# Shaping a minibinder against an interleukin-20-like protein

Let's begin with a tyrosine. It sits on a helix of our target, an interleukin-20-like protein from cartilaginous fish, where the long first helix of a 72-residue minibinder lies against it.

Here is the target: MRLLNDATFRSIPAEESCCFLNHLLRFYVENVFKHYTPTSDLIKRKTSSLANSFLSVKRDLRQCHAQRKCNCGEQSRAQIKKIQNAFEMLDQRAATVKAYSEVDILIRWMHGFQRN

And here is the starting binder: SFKKLEAEAVVVFYLIAAYLDGIISEENMEKLVEILLNDEELMEEFKELASEDPLKAVKIYMKKHGIKSLDD

Predicted structure:
């Protein structure tokens, strides 16, 4: 079963999407990306390039969240907690592997937010 | 383009996942990442294959390039 599935994102009200995505991106930064530090110059360059793409999205999410002064509603909080609980139920190695294998889903959801 | 960005992310992050899962060495991960990122047709093919099972797709491409899985 995926941590990030499209039914989850479709259930988030549009006005809560920047709050949801901001928390989800923070979750990835704090719990997933820190578990691997590349030693290869190629991998360092490519992860840095991808991280720069995330910085643009992260700035937009923070600005949207601050301007709306919104908190996630009950549905958004429930879905965030569901993702966190599913991650925590796996051992840390398996959880990290799974989360890395779903980063493209995160990228797709963030890109959809920016298009609007 | 976003398609290229998404395909690059799939290659890089799925191969990191395979390294963390213990099926590929970091050296061989670097080799396979370089092969895939330098061939847009291969990169898109990998992305399509990986949509159902990312780590299985990695193992298929390891075999194609003569890289043995460490968990075998």
């Amino acid at each position: 079963m995926r941590l990030l599935n499209d039914a989850t994102f479709r259930s988030i009200p549009a006005e809560e999407s920047c709050c949801f995505l901001n928390h989800l991106l923070r979750f990835y930064v704090e719990n997933v990306f820190k578990h691997y530090t590349p030693t290869s110059d190629l991998i360092k360059r490519k992860t840095s390039s991808l991280a720069n793409s995330f910085l643009s999205v992260k700035r937009d999410l923070r600005q949207c969240h601050a301007q709306r002064k919104c908190n996630c509603g009950e549905q958004s909080r429930a879905q965030i907690k569901k993702i966190q609980n599913a991650f925590e139920m796996l051992d840390q190695r398996a959880a990290t592997v799974k989360a890395y294998s779903e980063v493209d889903i995160l990228i797709r959801w963030m890109h959809g937010f920016q298009r609007n | 383009s976003f398609k290229k960005l998404e395909a690059e992310a799939v290659v890089v992050f799925y191969l990191i996942a395979a390294y963390l899962d213990g099926i590929i060495s970091e050296e061989n991960m670097e080799k396979l990442v370089e092969i895939l990122l330098n061939d847009e047709e291969l990169m898109e093919e990998f992305k399509e294959l990986a949509s159902e099972d990312p780590l299985k797709a990695v193992k298929i491409y390891m075999k194609k390039h003569g890289i043995k899985s460490l968990d075998d």

Every structure here is computed, and every verdict on binding is drawn from those structures, with nothing measured. Our tyrosine is the target's Tyr100. From here on, mutated residues are the binder's and the residues they touch are the target's. We compare each mutant with the working design, the best one so far.

## 1. Ala9 to Val

Ala9, on the first helix, rests against Leu50. Carrying valine, the binder probably binds much like the working design, so we keep alanine. Valine still meets Leu50, and nearby gains and losses seem to cancel.

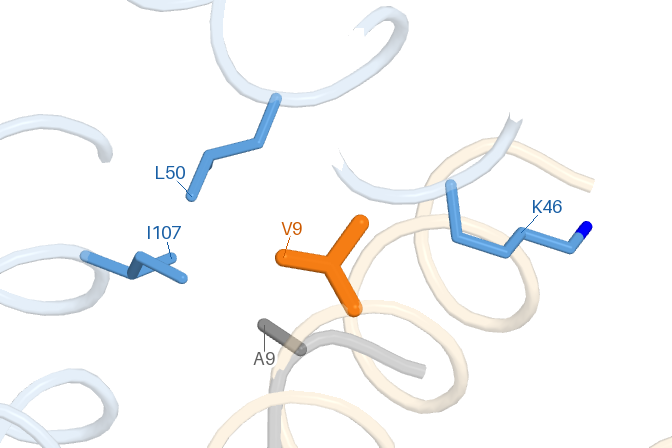
Ala9 to Val near Lys46, Leu50 and Ile107, with the old side chain gray, the new one orange and the target's residues blue. The close-ups each come from a single predicted structure, whose polar contacts are dashed; the discussion ignores those that don't recur across predictions.

## 2. Ala17 to Leu

Two turns along, Ala17 touches Val97. Leucine appears to impair predicted binding severely. The model cannot place this mutant reliably, and I suspect there is room here only for a small side chain.

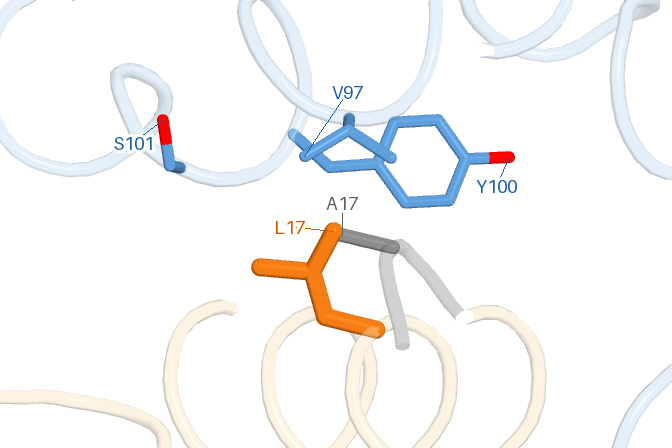
Ala17 to Leu beside Val97, Tyr100 and Ser101.

## 3. Phe2 to Tyr

At the start of that helix, Phe2 lies against Ile107 and His111. For tyrosine, the model expects binding to hold, and phenylalanine stays. The new ring keeps His111 but loses Ile107, a contact that seems dispensable.

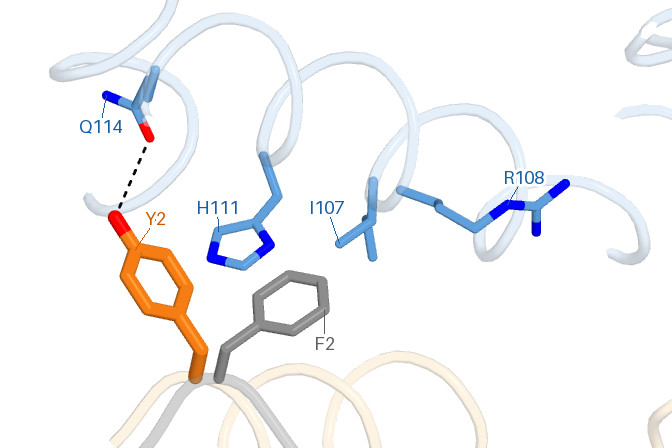
Phe2 to Tyr near Ile107, Arg108 and His111.

## 4. Ala17 to Glu

Now Ala17, Val97's neighbor, becomes glutamate. This mutant is predicted to be a far weaker binder, and no dependable complex emerges. Since greasy and charged replacements both fail, size is the likely common problem.

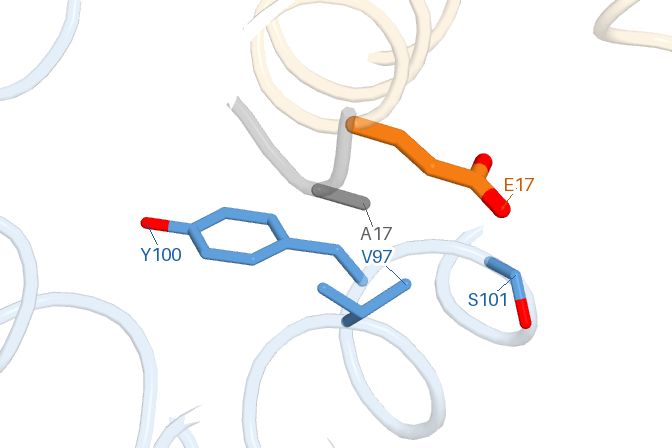
Ala17 to Glu beside Val97, Tyr100 and Ser101.

## 5. Positions 6, 13, 21 and 26

We combine Glu6 to Tyr, Phe13 to Leu, Asp21 to Gln and Glu26 to Asp. Glu6 grazes Asp104 and Arg108, while Phe13 nestles among Phe33, Leu50, Phe54, Tyr100 and Val103. Asp21 touches Val97 and makes a backbone hydrogen bond to Arg93. Glu26, on the second helix, hydrogen-bonds to Tyr36 and Thr39.

Together, these appear to impair predicted binding. Tyr6 reaches Asp104 and Ile107, and Gln21 keeps the old contacts. But Leu13 loses both phenylalanines and Asp26 bonds only to Thr39, so either shortening could be responsible.

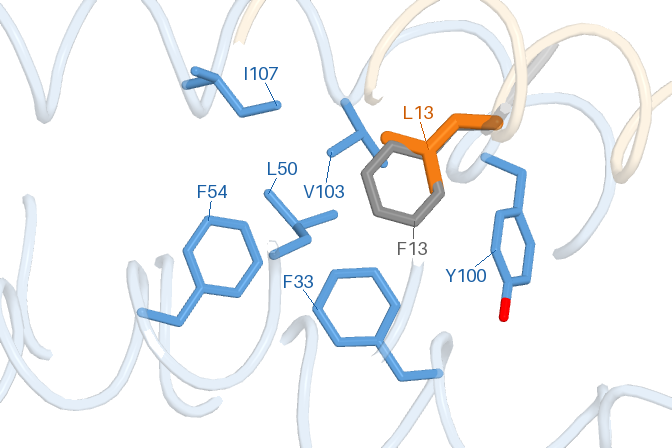
Phe13 to Leu among Phe33, Leu50, Phe54, Tyr100 and Val103.

## 6. Positions 5, 6, 20 and 26

Here we have Leu5 to Gln, Glu6 to Phe, Leu20 to Met and Glu26 to Ile. Leu5 touches Ser53, Glu6 is peripheral, Leu20 meets Tyr36 and Tyr100, and Glu26 bonds to the Tyr36–Thr39 loop.

The model expects binding to fall. Phe6 and Met20 spread over more target surface, but Gln5 loses Ser53, and isoleucine's side chain cannot make glutamate's hydrogen bonds. Those losses may outweigh the added packing.

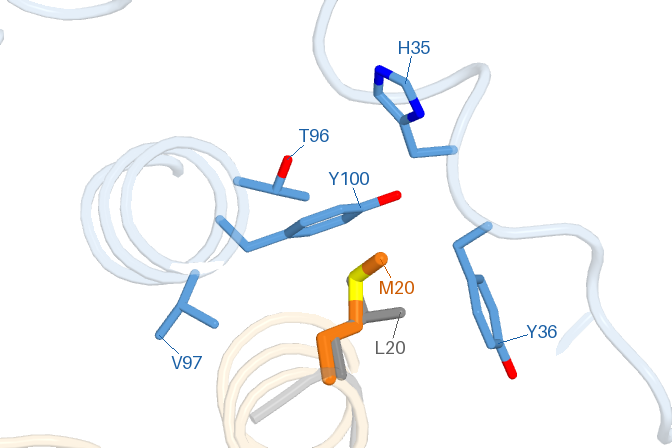
Leu20 to Met near His35, Tyr36, Thr96 and Tyr100.

## 7. Positions 10, 13, 21 and 55

Next come Val10 to Ala, Phe13 to Leu, Asp21 to Ser and Leu55 to Asn. Val10 and Leu55 only brush Asp104 and Val97, respectively. Phe13 fills its hydrophobic pocket, and Asp21 bonds to Arg93.

Carrying these, the binder is probably far weaker. Leu13 again misses Phe33 and Phe54, Ser21 loses the Arg93 bond, and Asn55 has no lasting contact. The underfilled pocket is a suspect, though we cannot separate the causes.

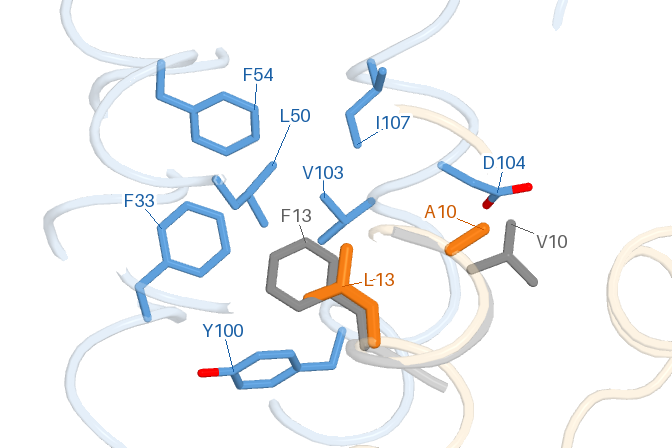
Phe13 to Leu and Val10 to Ala near Phe33, Phe54, Tyr100 and Asp104.

## 8. Positions 2, 8, 17 and 19

Take Phe2 to Thr, Glu8 to Trp, Ala17 to Leu and Tyr19 to Leu. The originals touch Ile107 and His111, the fringe of Leu50, Val97, and Tyr36, respectively. The combination appears to damage predicted binding badly, leaving no trustworthy structure. Leu17 does that by itself, so we learn little about the others.

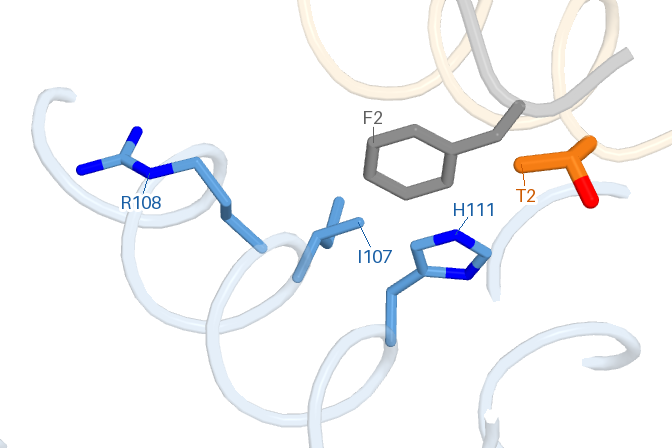
Phe2 to Thr, overlaid on the working design's pose, near Ile107, Arg108 and His111.

## 9. Positions 13, 19, 20 and 22

Now consider Phe13 to Met, Tyr19 to Arg, Leu20 to Glu and Gly22 to Glu. Phe13 occupies the pocket, Tyr19 and Leu20 lean on Tyr36, Leu20 also meets Tyr100, and the loop residue Gly22 skims Arg93.

For this set, the model expects binding to fall. Glu22 forms a salt bridge with Arg93, but Met13 loses Leu50 and Phe54, Arg19 hardly reaches Tyr36, and Glu20 loses Tyr100. The salt bridge seems poor compensation for hydrophobic packing.

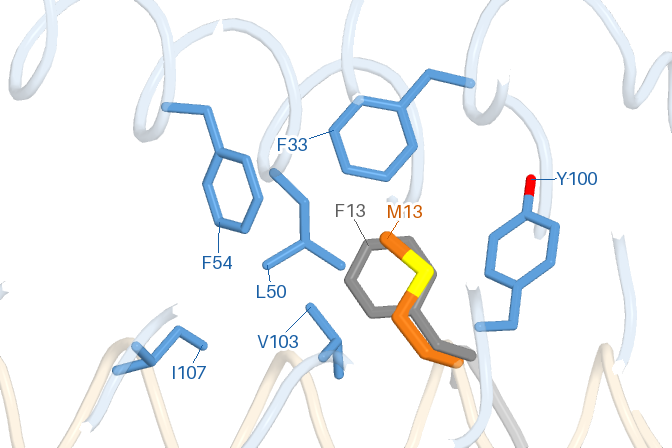
Phe13 to Met among Phe33, Leu50, Phe54 and Tyr100.

## 10. Positions 13, 16, 26 and 54

This mutant has Phe13 to Trp, Ile16 to Val, Glu26 to Ala and Pro54 to Leu. Phe13 sits in the pocket, Ile16 spans Tyr36 and Tyr100, Glu26 bonds to the loop, and the binder's Pro54 touches Ser101.

It is probably a much weaker binder, and the model finds no convincing arrangement. Tryptophan may overfill the pocket, but any of these mutations could contribute.

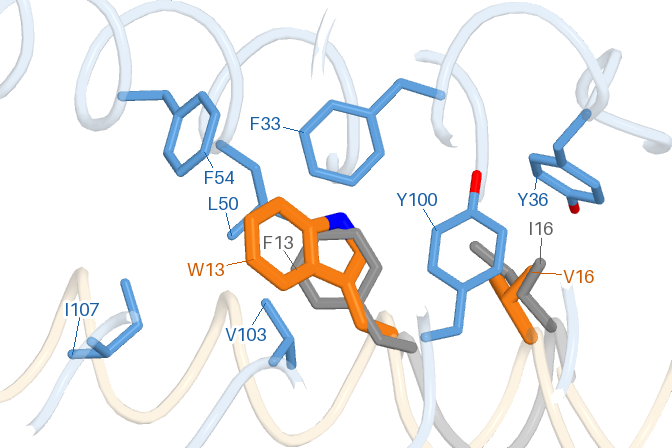
Phe13 to Trp and Ile16 to Val near Phe33, Tyr36, Phe54 and Tyr100.

## 11. Pro54 to Thr

Pro54 meets Ser101 from the binder's fourth helix. Threonine appears to impair predicted binding greatly, and the complex becomes uncertain. So modest a contact hardly explains that. Perhaps the rigid proline helps shape the binder itself.

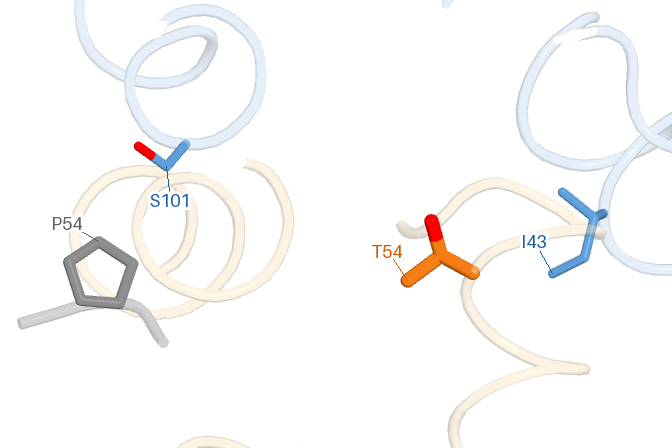
Pro54 to Thr, overlaid on the working design's pose, with Ile43 and Ser101.

## 12. Tyr19 to Gln

Tyr19, late in the first helix, lies against Tyr36. For glutamine, the model expects binding to rise, and this becomes our working design. Gln19 only grazes Tyr36. The binder's Glu26 trades its Tyr36 hydrogen bond for one to Ser40's backbone, and its Asp21 loses the Arg93 bond. These contacts offer no clear explanation.

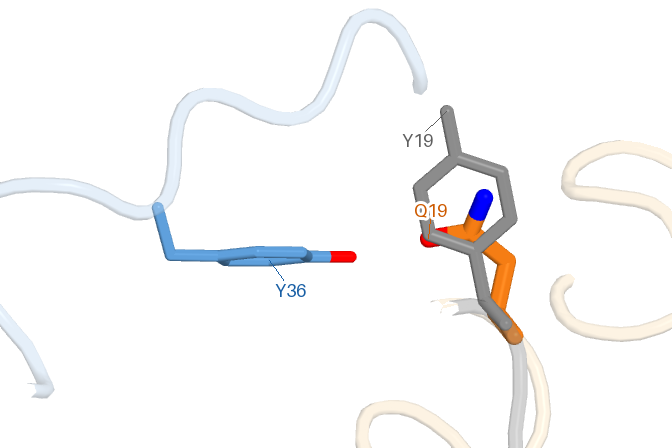
Tyr19 to Gln beside Tyr36.

## 13. Positions 2, 9, 12 and 21

Onto that design go Phe2 to Ser, Ala9 to Tyr, Val12 to Lys and Asp21 to Tyr. Phe2 covers Ile107 and His111, Ala9 and Val12 share Leu50, and Asp21 touches Val97.

Carrying these, the binder is probably far weaker, and it cannot be placed with any assurance. Bulk and charge crowding the greasy Leu50 make a plausible, unproven cause.

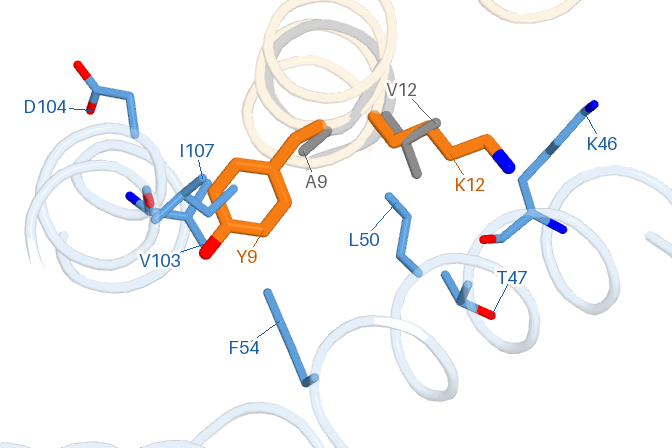
Ala9 to Tyr and Val12 to Lys, overlaid on the working design's pose, near Lys46, Leu50 and Phe54.

## 14. Leu20 to Ile

Leu20 rests against Tyr36 and Tyr100. Isoleucine appears to improve predicted binding, so we carry it forward. It keeps both tyrosines and adds Val97, while the binder's Gln19 now hydrogen-bonds to Tyr36. The size is unchanged, so branching nearer the backbone presumably fits this hydrophobic patch better.

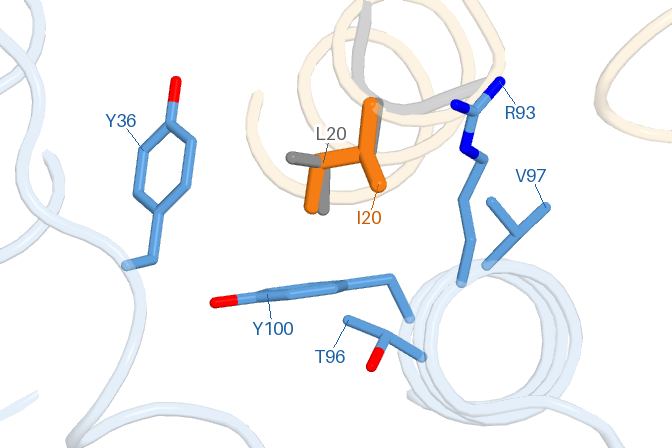
Leu20 to Ile among Tyr36, Val97 and Tyr100.

## 15. Positions 5, 14, 21 and 50

We add Leu5 to Phe, Tyr14 to Trp, Asp21 to Ala and Ala50 to Gly. Leu5 touches Ser53, Tyr14 hydrogen-bonds to Asp104 and Ser101's backbone, and Asp21 meets Val97. The binder's Ala50, on its third helix, has no regular partner.

The model expects binding to rise, and we keep all four. Phe5 extends to Leu50, Phe54 and Ile107. Trp14 retains the Ser101 bond and lies against Asp104 without bonding to it. Ala21 restores the backbone bond to Arg93, and Gly50 stays clear. Broader hydrophobic coverage may help, but no single mutation can claim the gain.

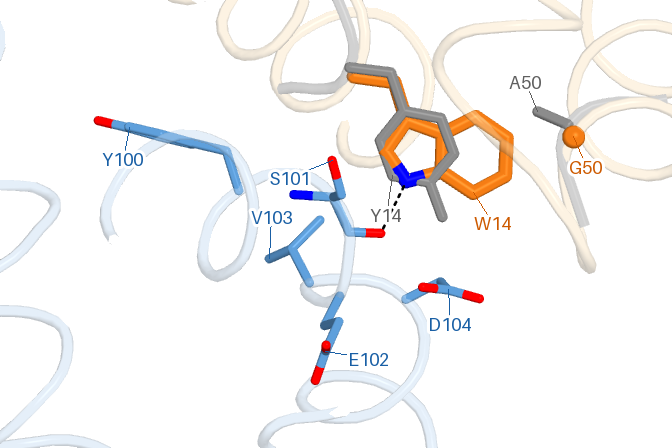
Tyr14 to Trp and Ala50 to Gly, with Tyr100, Ser101 and Asp104.

## 16. Val10 to Thr

Val10 now sits against Asp104. Carrying threonine, the binder is probably no different, so valine stays. The similarly shaped Thr10 keeps that contact, and the binder's Trp14 gains a hydrogen bond to Asp104, evidently to little effect.

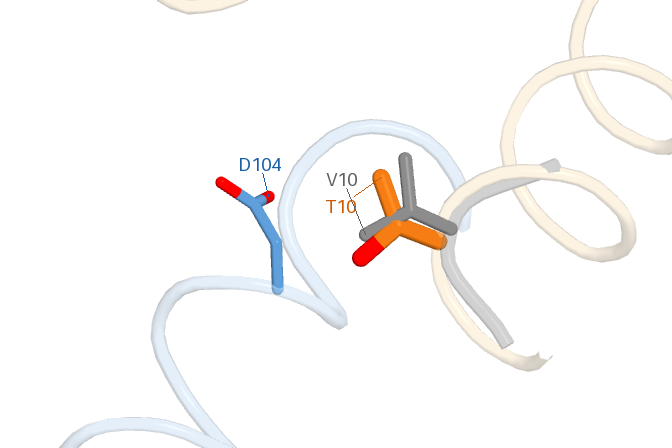
Val10 to Thr beside Asp104.

## What this target wants

Our best design is mutant 15, predicted to bind far better than the start. It carries Phe5, Trp14, Gln19, Ile20, Ala21 and Gly50.

Its sequence is: SFKKFEAEAVVVFWLIAAQIAGIISEENMEKLVEILLNDEELMEEFKELGSEDPLKAVKIYMKKHGIKSLDD

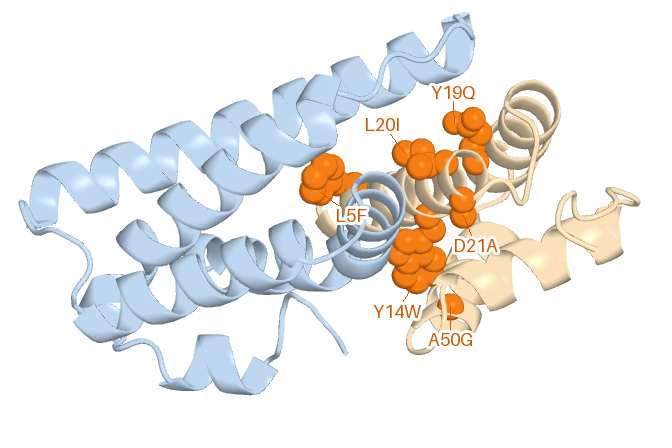
The final complex, with the target pale blue, the binder pale orange and side chains changed from the start as orange spheres.

The predictions favor a first helix that fits closely against the target's hydrophobic surface. On the binder, keep Phe13 in the pocket beside the target's Tyr100, with Ile16 and Ile20 spanning that residue and Tyr36. Choose glutamine over tyrosine at 19. Keep Glu26, which hydrogen-bonds to the target's Thr39 and Ser40. Aromatics at 5 and 14 and alanine at 21 are favored as part of a group, while 2, 9 and 10 tolerate conservative swaps.

The predictions argue against enlarging the binder's Ala17 or replacing its Pro54. Be wary, too, of changing Phe13 or Glu26: every such mutant fares worse, although each carries other mutations as well.